Biochemist: A phenylalanine on one of the target's strands lies against the CDR3 loop of this nanobody. The target is the metallothiol transferase FosB from Bacillales.

Its sequence is: MKIKEVILYTNSLDGISNFYVDVLELPIIQEKNEKISFKAGTSILTFNQSSEYEFPYYHFAFNITENKIEQALQWLKNKAVTINQINGIDHYYDESWNCHSIYFYDPLGNIVEFIARHAIPEIEHGDFNSQDIKNISEIGLPVEDVQQASEILQKKYNVGVYQSSNNVFAPLGNEEGLFILSGLNRNWAGSNKKVKVFPLIVDIYNNIERKDNFLSYPYTIRETLIR

The starting binder is: EVQLLESGGGEVQPGGSLRLSCAASGFAVSTSWVSWYRQAPGKQREWVSVIFDDGTTAYAESVKGRFTISRDNAKNTLYLQMSSLRAEDTAVYYCAKLEEILWHSFLYYWGQGTLVTVKP

Predicted complex (target, then binder):
Amino acid sequence: MKIKEVILYTNSLDGISNFYVDVLELPIIQEKNEKISFKAGTSILTFNQSSEYEFPYYHFAFNITENKIEQALQWLKNKAVTINQINGIDHYYDESWNCHSIYFYDPLGNIVEFIARHAIPEIEHGDFNSQDIKNISEIGLPVEDVQQASEILQKKYNVGVYQSSNNVFAPLGNEEGLFILSGLNRNWAGSNKKVKVFPLIVDIYNNIERKDNFLSYPYTIRETLIR
Amino acid sequence: EVQLLESGGGEVQPGGSLRLSCAASGFAVSTSWVSWYRQAPGKQREWVSVIFDDGTTAYAESVKGRFTISRDNAKNTLYLQMSSLRAEDTAVYYCAKLEEILWHSFLYYWGQGTLVTVKP
């Protein structure tokens, strides 16, 4: 699955460019009074200003160059980004997913992840820079019934379970992009923040063009035709 | 040393009620994520319900409004109250402990199961 765009909501756009432009060095694609979009490699990250929900926050991840996790960590530290540790570790290796991950907050309180997936075959030399941020890798989708949501997403969007799933966690897609279904009443990884339902829009590339709401959740899933 | 022992299965008529129990040892149900699963003949095992460490609950859509999960922390026992039972509820019911090792790394502990049969 390839994620084209993730559209998130925030109560204020203040300070968001300082982080995504000045710290992460992502180009601005669009900037309006109530909307800003950043280029994250082949994906687009968009924030819409809204007061409908108080203090909305999300989990999403960026794929980074698979051999540059240590360089990415140093790059973030040099930019004074505070790293969220997992078990006292700044970058965590997951054997089953064959990846290294770094977690940190943005100024809106989103849980942001850099993930180096070692199954992706491209190795690049040199220091880490914003060109090493390849695409949006993951978008969190909080749901009450993970099994039901997983079955619907698999059938409707022709995605499979990535590795394994259970009643509180279902990753759907592949190394290029995942829906991360999570049950409520647990914390997002690399954070002290509970998984909560907030409005979002996800645009994925597929073989059709379609837009639908997802069950009773404030989630819209859009499909853009691959040509 | 984690053990889960289900009981209370049996035969029941459609529209009837049944209460399943799961005696836990080697861990506290009050601080754990404990669940019911079921497996009908020739089908994959499916999730039914969970109670989290904070006492909140969740249900599969197929049982919502008919089944109630609860626990007795003093007895270290998990319950499933089933009502308005249907033929499709016929299955072996399993109690399970889900332990989150890391964000996407989990360990299951299973009971032996108890059979529920809803007769026509």

Structural biologist: That residue is the target's F169, with each chain numbered sequentially and no antibody scheme applied. Every structure and change in binding here is computed, and none is measured. Each design edits the template, meaning the best binder so far.

Biochemist: In CDR3, the binder's L102 rests against the target's Y92. How do you rate L102I as an edit?

Structural biologist: Most likely neutral, by the prediction, so the template stays. Isoleucine still meets Y92, and the binder's W103 picks up the target's I180. Either aliphatic shape seems to suit that aromatic ring.

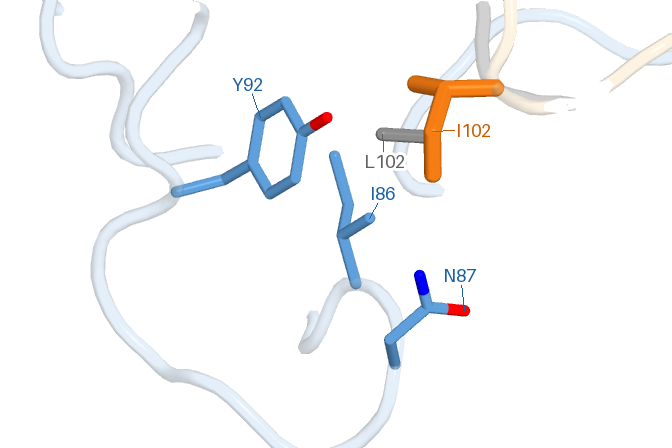
L102I is shown with the old side chain in gray, the new one in orange, and target residues I86, N87 and Y92 in blue. Each close-up shows one of several predicted models, with close polar atoms joined by dashes; the discussion ignores those that don't recur across predictions.

Biochemist: The binder's H104, also in CDR3, hydrogen-bonds to the target's D94 and lies against D94, W97 and F169. Does H104R push affinity up or down, in your opinion?

Structural biologist: Far up, as predicted, and this design becomes the template. Arginine keeps that packing, forms salt bridges with the target's D94 and E113, and hydrogen-bonds to its S101 and Y103. The long side chain probably carries a positive charge past the aromatics to these acidic and polar strand residues. Elsewhere, the binder's D54 gains a hydrogen bond to the target's N185, while some framework hydrogen bonds disappear.

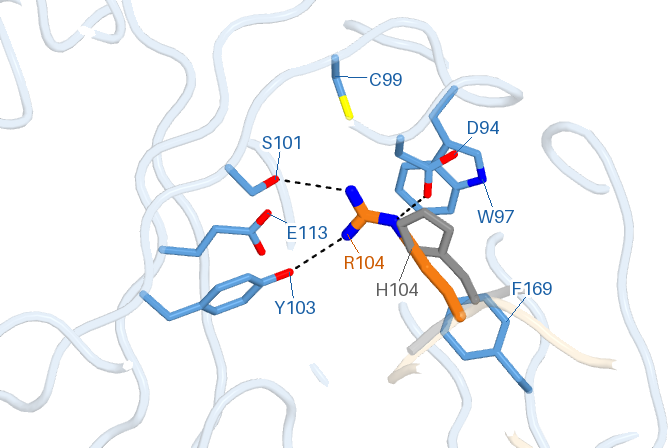
H104R is shown among target residues D94, W97, S101, Y103, E113 and F169.

Biochemist: Starting from that arginine, with its salt bridges and hydrogen bonds, say whether R104G hurts or helps.

Structural biologist: It hurts predicted binding badly. The binder can't be placed reliably, so there are no new contacts to describe. Glycine presumably forfeits both the charge pairing and the packing.

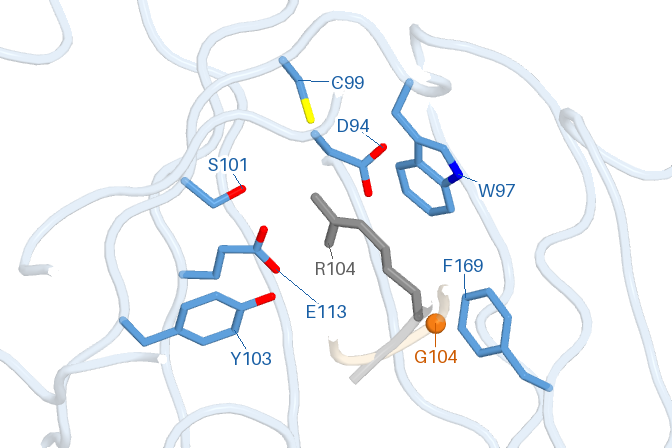
R104G is shown with target residues including D94, W97, E113 and F169.

Biochemist: The binder's A28, in CDR1, has no consistent contact with FosB. Could A28T cost some grip?

Structural biologist: No, the modelled grip stays about as before. Threonine finds no steady partner either, probably because the position lies outside the interface.

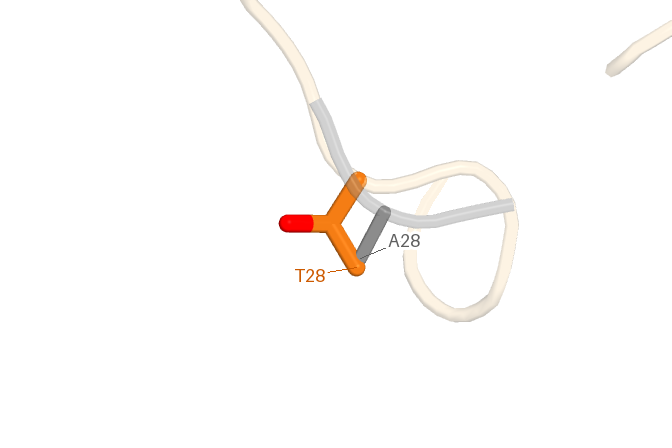
A28T is shown with no target residue near enough to draw.

Biochemist: The binder's W103 lies against the target's F169 and loop residues R186, N187, W188, A189 and V195, with a backbone hydrogen bond to R186. In the model, does W103Q tighten or loosen the complex?

Structural biologist: It loosens the modelled complex. Glutamine touches the target's I86 and A189 and makes a backbone hydrogen bond with Y92, while the binder's R104 loses its packing against D94 and its bond to S101. I infer that the broad indole both covers the target loop and steadies the neighbouring arginine.

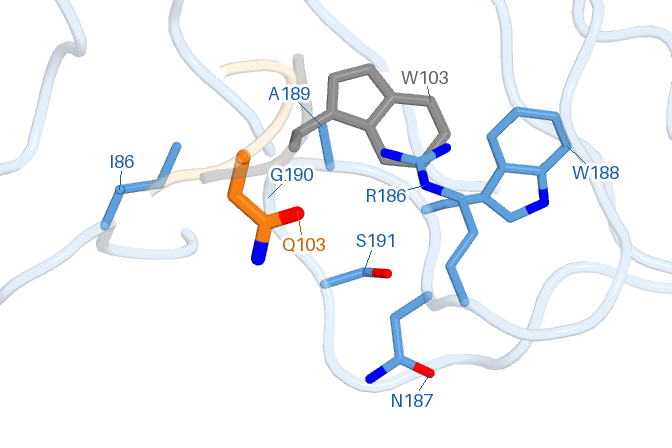
W103Q is shown beside target residues I86, R186, N187, W188 and A189.

Biochemist: Further along CDR3, F106 sits against the target's N166, V168 and F169. Rate F106E for me.

Structural biologist: Very harmful, according to the prediction. No dependable arrangement of the complex emerges. A carboxylate would likely pay heavily for shedding water beside valine and phenylalanine.

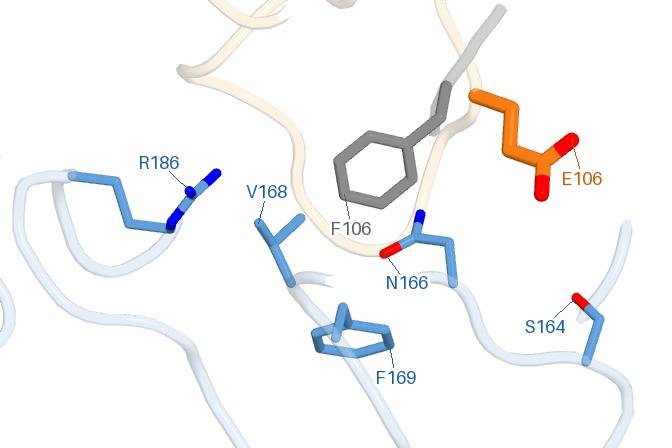
F106E is shown with target residues S164, N166, V168, F169 and R186.

Biochemist: The binder's S105 only grazes the target's Y92. I'd welcome your opinion on which way S105G moves affinity.

Structural biologist: Sharply down, in the model. Glycine has no stable target contact, and the binder's R104 loses its hydrogen bond to the target's S101. Direct contacts hardly explain so large a drop; added flexibility may unsettle CDR3.

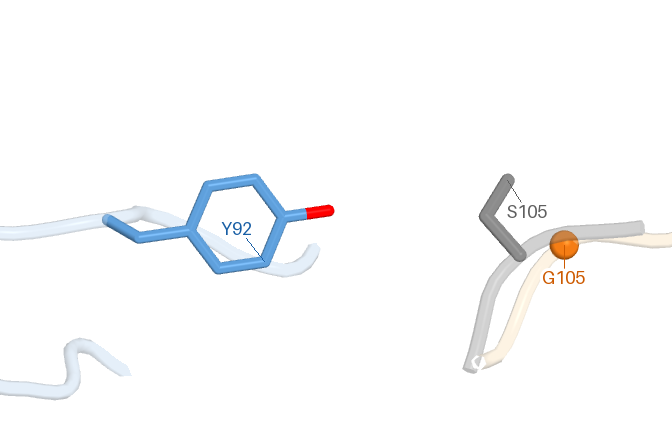
S105G is shown next to the target's Y92.

Biochemist: In CDR2, F52 leans on the target's V168 and N185. Does F52Y hurt or help?

Structural biologist: Neither, as computed. Tyrosine keeps both contacts, suggesting that the ring does the work and the hydroxyl adds little. The template still carries only H104R.

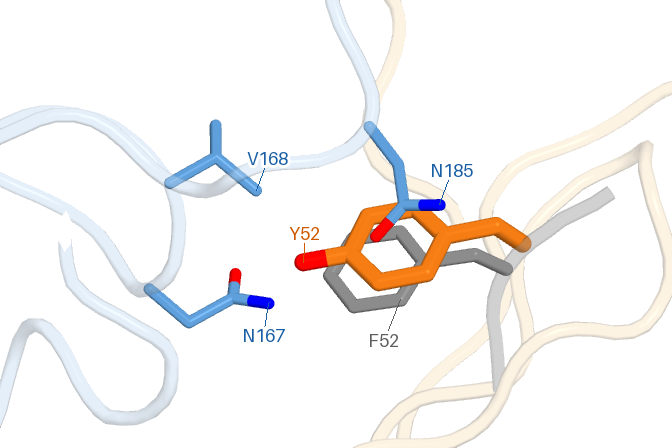
F52Y is shown with target residues N167, V168 and N185.

Biochemist: Back at the binder's F106, which touches the target's N166, V168 and F169, could F106L cost any grip?

Structural biologist: No, the predicted grip is about the same. Leucine holds N166 and V168 but no longer reaches F169. A hydrophobic side chain apparently suffices here, even without a ring.

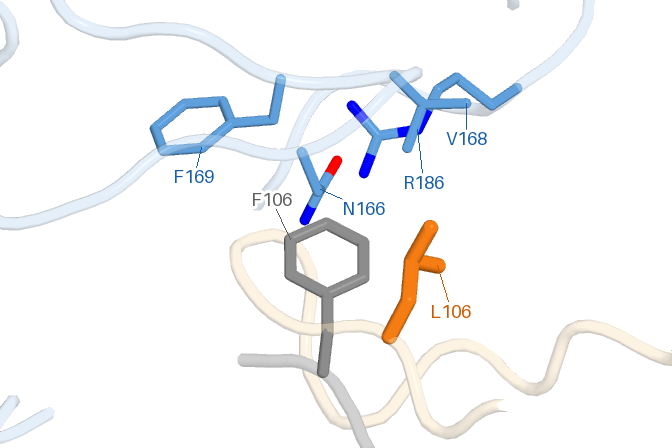
F106L is shown beside target residues N166, V168, F169 and R186.

Biochemist: And on that same patch, does F106W tighten or loosen the modelled complex?

Structural biologist: It is predicted to loosen it. Tryptophan keeps the phenylalanine's partners, but the binder's W103 loses the target's W188 and V195, and its E61 comes close to the like-charged D145 of FosB. The larger ring may crowd the loop and shift how the binder sits.

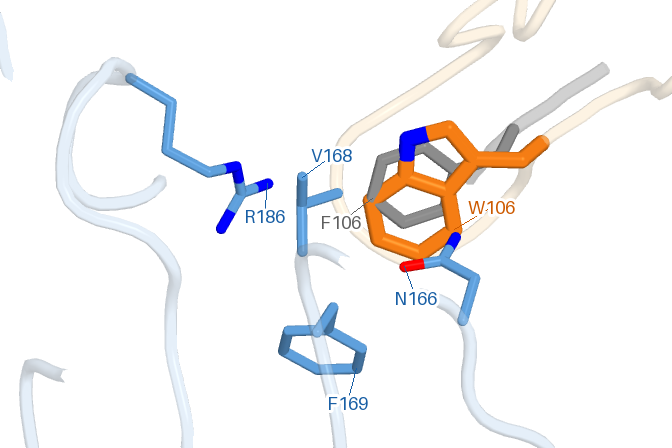
F106W is shown with target residues N166, V168, F169 and R186.

Biochemist: How would you rate F52W, where the binder's phenylalanine meets the target's V168 and N185?

Structural biologist: Most likely neutral for predicted binding. Tryptophan retains both contacts and adds a hydrogen bond to N185, while the binder's R104 loses its bond to the target's S101. There seems to be room for a bigger ring, with no net reward.

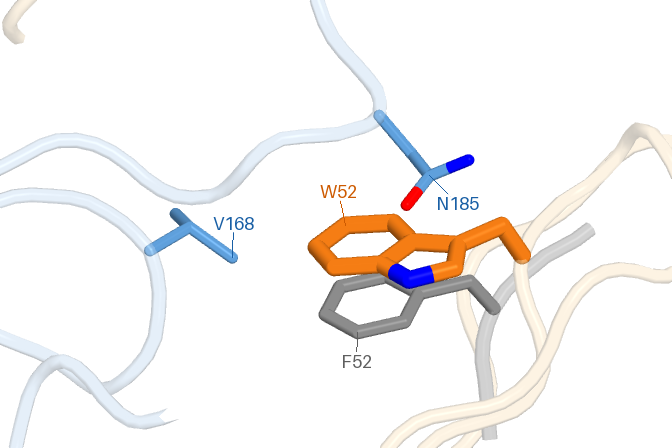
F52W is shown against target residues V168 and N185.

Biochemist: With the same phenylalanine and partners as the starting point, does F52I send affinity up or down?

Structural biologist: Far down, by the prediction, and the binder has no trustworthy placement. Since phenylalanine, tyrosine and tryptophan all serve, this spot probably needs the reach and flat face of a ring, which branched isoleucine lacks.

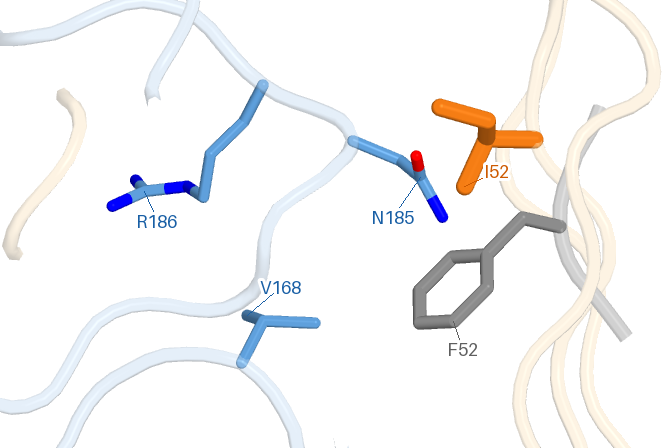
F52I is shown with target residues V168, N185 and R186.

Biochemist: Near the start of CDR3, L98 contacts the target's N166. Say whether L98I hurts or helps.

Structural biologist: It hurts, in the model. Isoleucine gives up N166 and only brushes N167, and the binder's D54 loses its bond to the target's N185. Branching nearer the backbone may fit poorly here, although the same swap is tolerated at binder position 102.

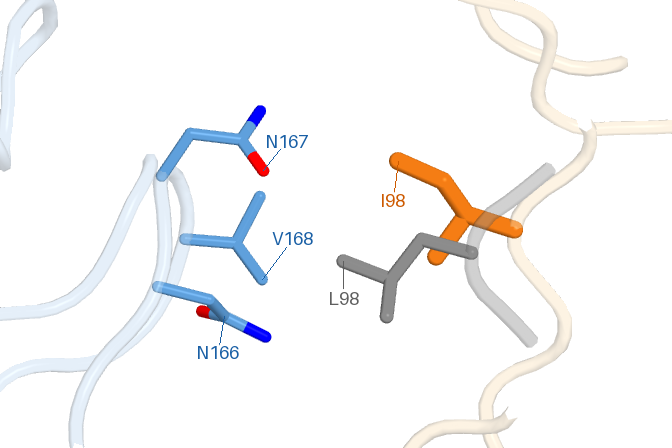
L98I is shown beside target residues N166, N167 and V168.

Biochemist: The binder's R104 pairs with the target's D94 and E113, bonds to S101 and Y103, and lies along W97 and F169. Could R104V cost some grip?

Structural biologist: Yes, the predicted grip loosens greatly. Valine still touches W97 and F169, but the salt bridges and hydrogen bonds at this position vanish. Taken with histidine and glycine, this suggests that packing alone can't replace arginine's reach and charge.

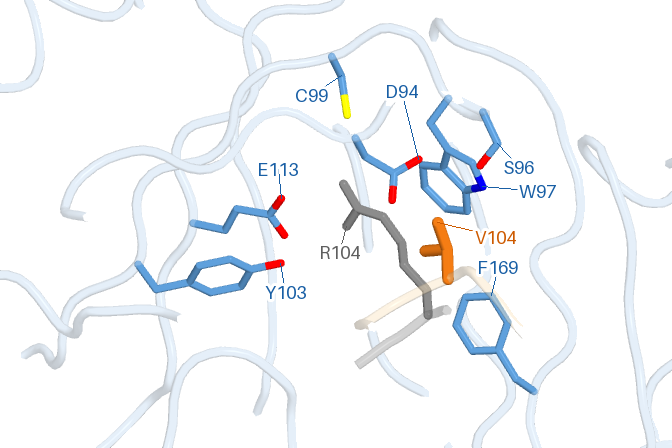
R104V is shown among target residues D94, W97, Y103, E113 and F169.

Biochemist: Y59 in CDR2 makes only glancing contact with the target's D145. Does Y59W tighten or loosen the complex?

Structural biologist: Neither; modelled binding is essentially unchanged. Tryptophan also just skims D145, so the extra surface probably goes unused.

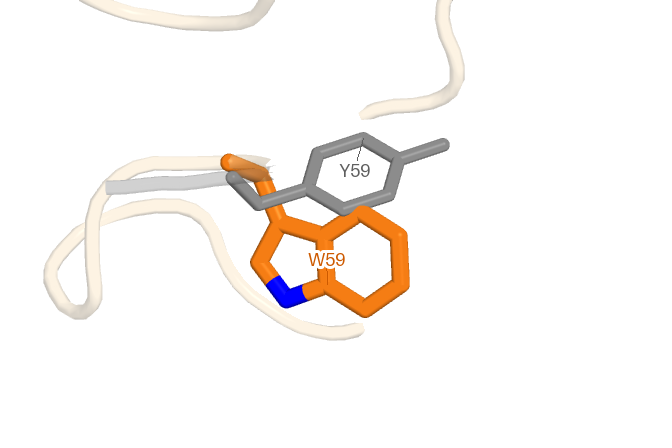
Y59W is shown without target residues, none being close enough to draw.

Biochemist: Return to the binder's S105 and its faint contact with the target's Y92. How do you rate S105Y?

Structural biologist: Strongly harmful to predicted binding. Tyrosine finds no lasting partner, and the binder's W103 loses packing against the target's R186 and W188. With both glycine and tyrosine faring badly, serine may be supporting the loop shape that presents its neighbours.

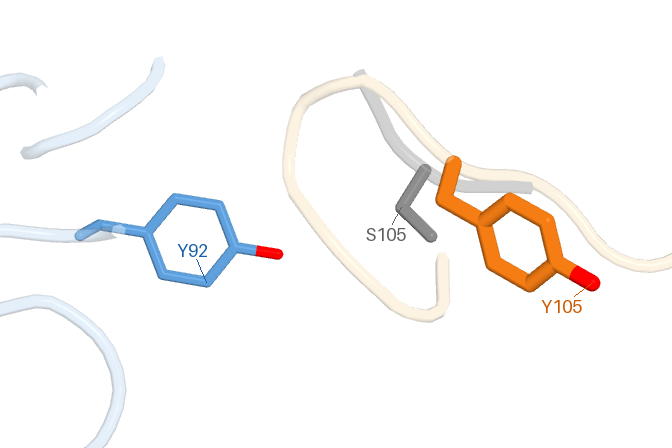
S105Y is shown near the target's Y92.

Biochemist: In CDR2, A58 lightly touches the target's E144. What is your opinion of A58L: affinity up or down?

Structural biologist: Up, in the prediction, and this design becomes the template. Leucine settles against the target's D145. The binder's K64 loses its salt bridge to that residue, and W103 loses the target's V195, but neutral designs show those losses too. The longer side chain likely adds packing against a loop that alanine scarcely reaches.

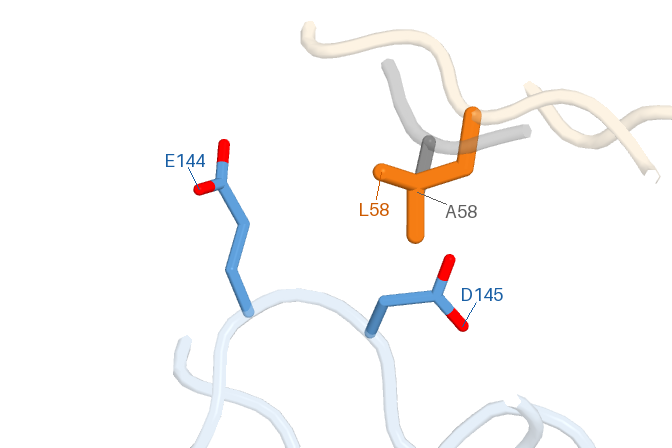
A58L is shown with target residues E144 and D145.

Biochemist: Which design is best overall?

Structural biologist: The one carrying H104R and A58L. It is predicted to bind far better than the start, with moderate confidence in its modelled interface.

Its sequence is: EVQLLESGGGEVQPGGSLRLSCAASGFAVSTSWVSWYRQAPGKQREWVSVIFDDGTTLYAESVKGRFTISRDNAKNTLYLQMSSLRAEDTAVYYCAKLEEILWRSFLYYWGQGTLVTVKP

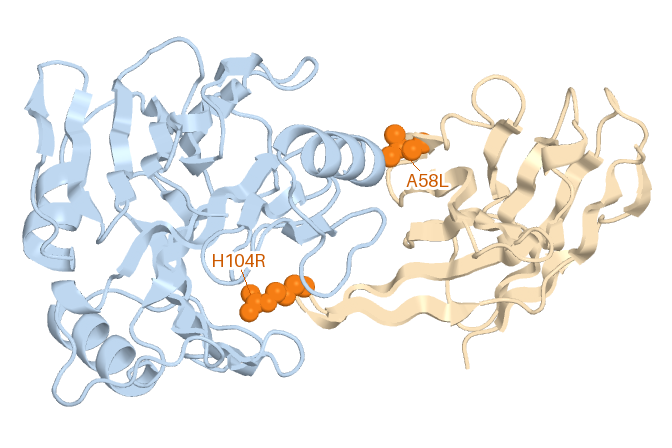
The whole final complex is shown with the target in pale blue, the binder in pale orange, and the H104R and A58L side chains as orange spheres.

Biochemist: So what does FosB want from a binder?

Structural biologist: The predictions favor an interface carried mainly by CDR3. Arginine at binder position 104 reaches the target's D94 and E113, and tryptophan at 103 covers the target loop from R186 to A189. Phenylalanine or leucine at 106 suits the patch around the target's V168, leucine at 98 meets its N166, and serine at 105 is worth keeping despite scant contact. In CDR2, they favor an aromatic ring at 52, against the target's V168 and N185, and leucine over alanine at 58. Binder positions 28, 59 and 102 tolerate the edits tried.

In the binder, the predictions argue against short, uncharged residues at 104, glutamine at 103, glutamate or tryptophan at 106, glycine or tyrosine at 105, and isoleucine at 52 or 98.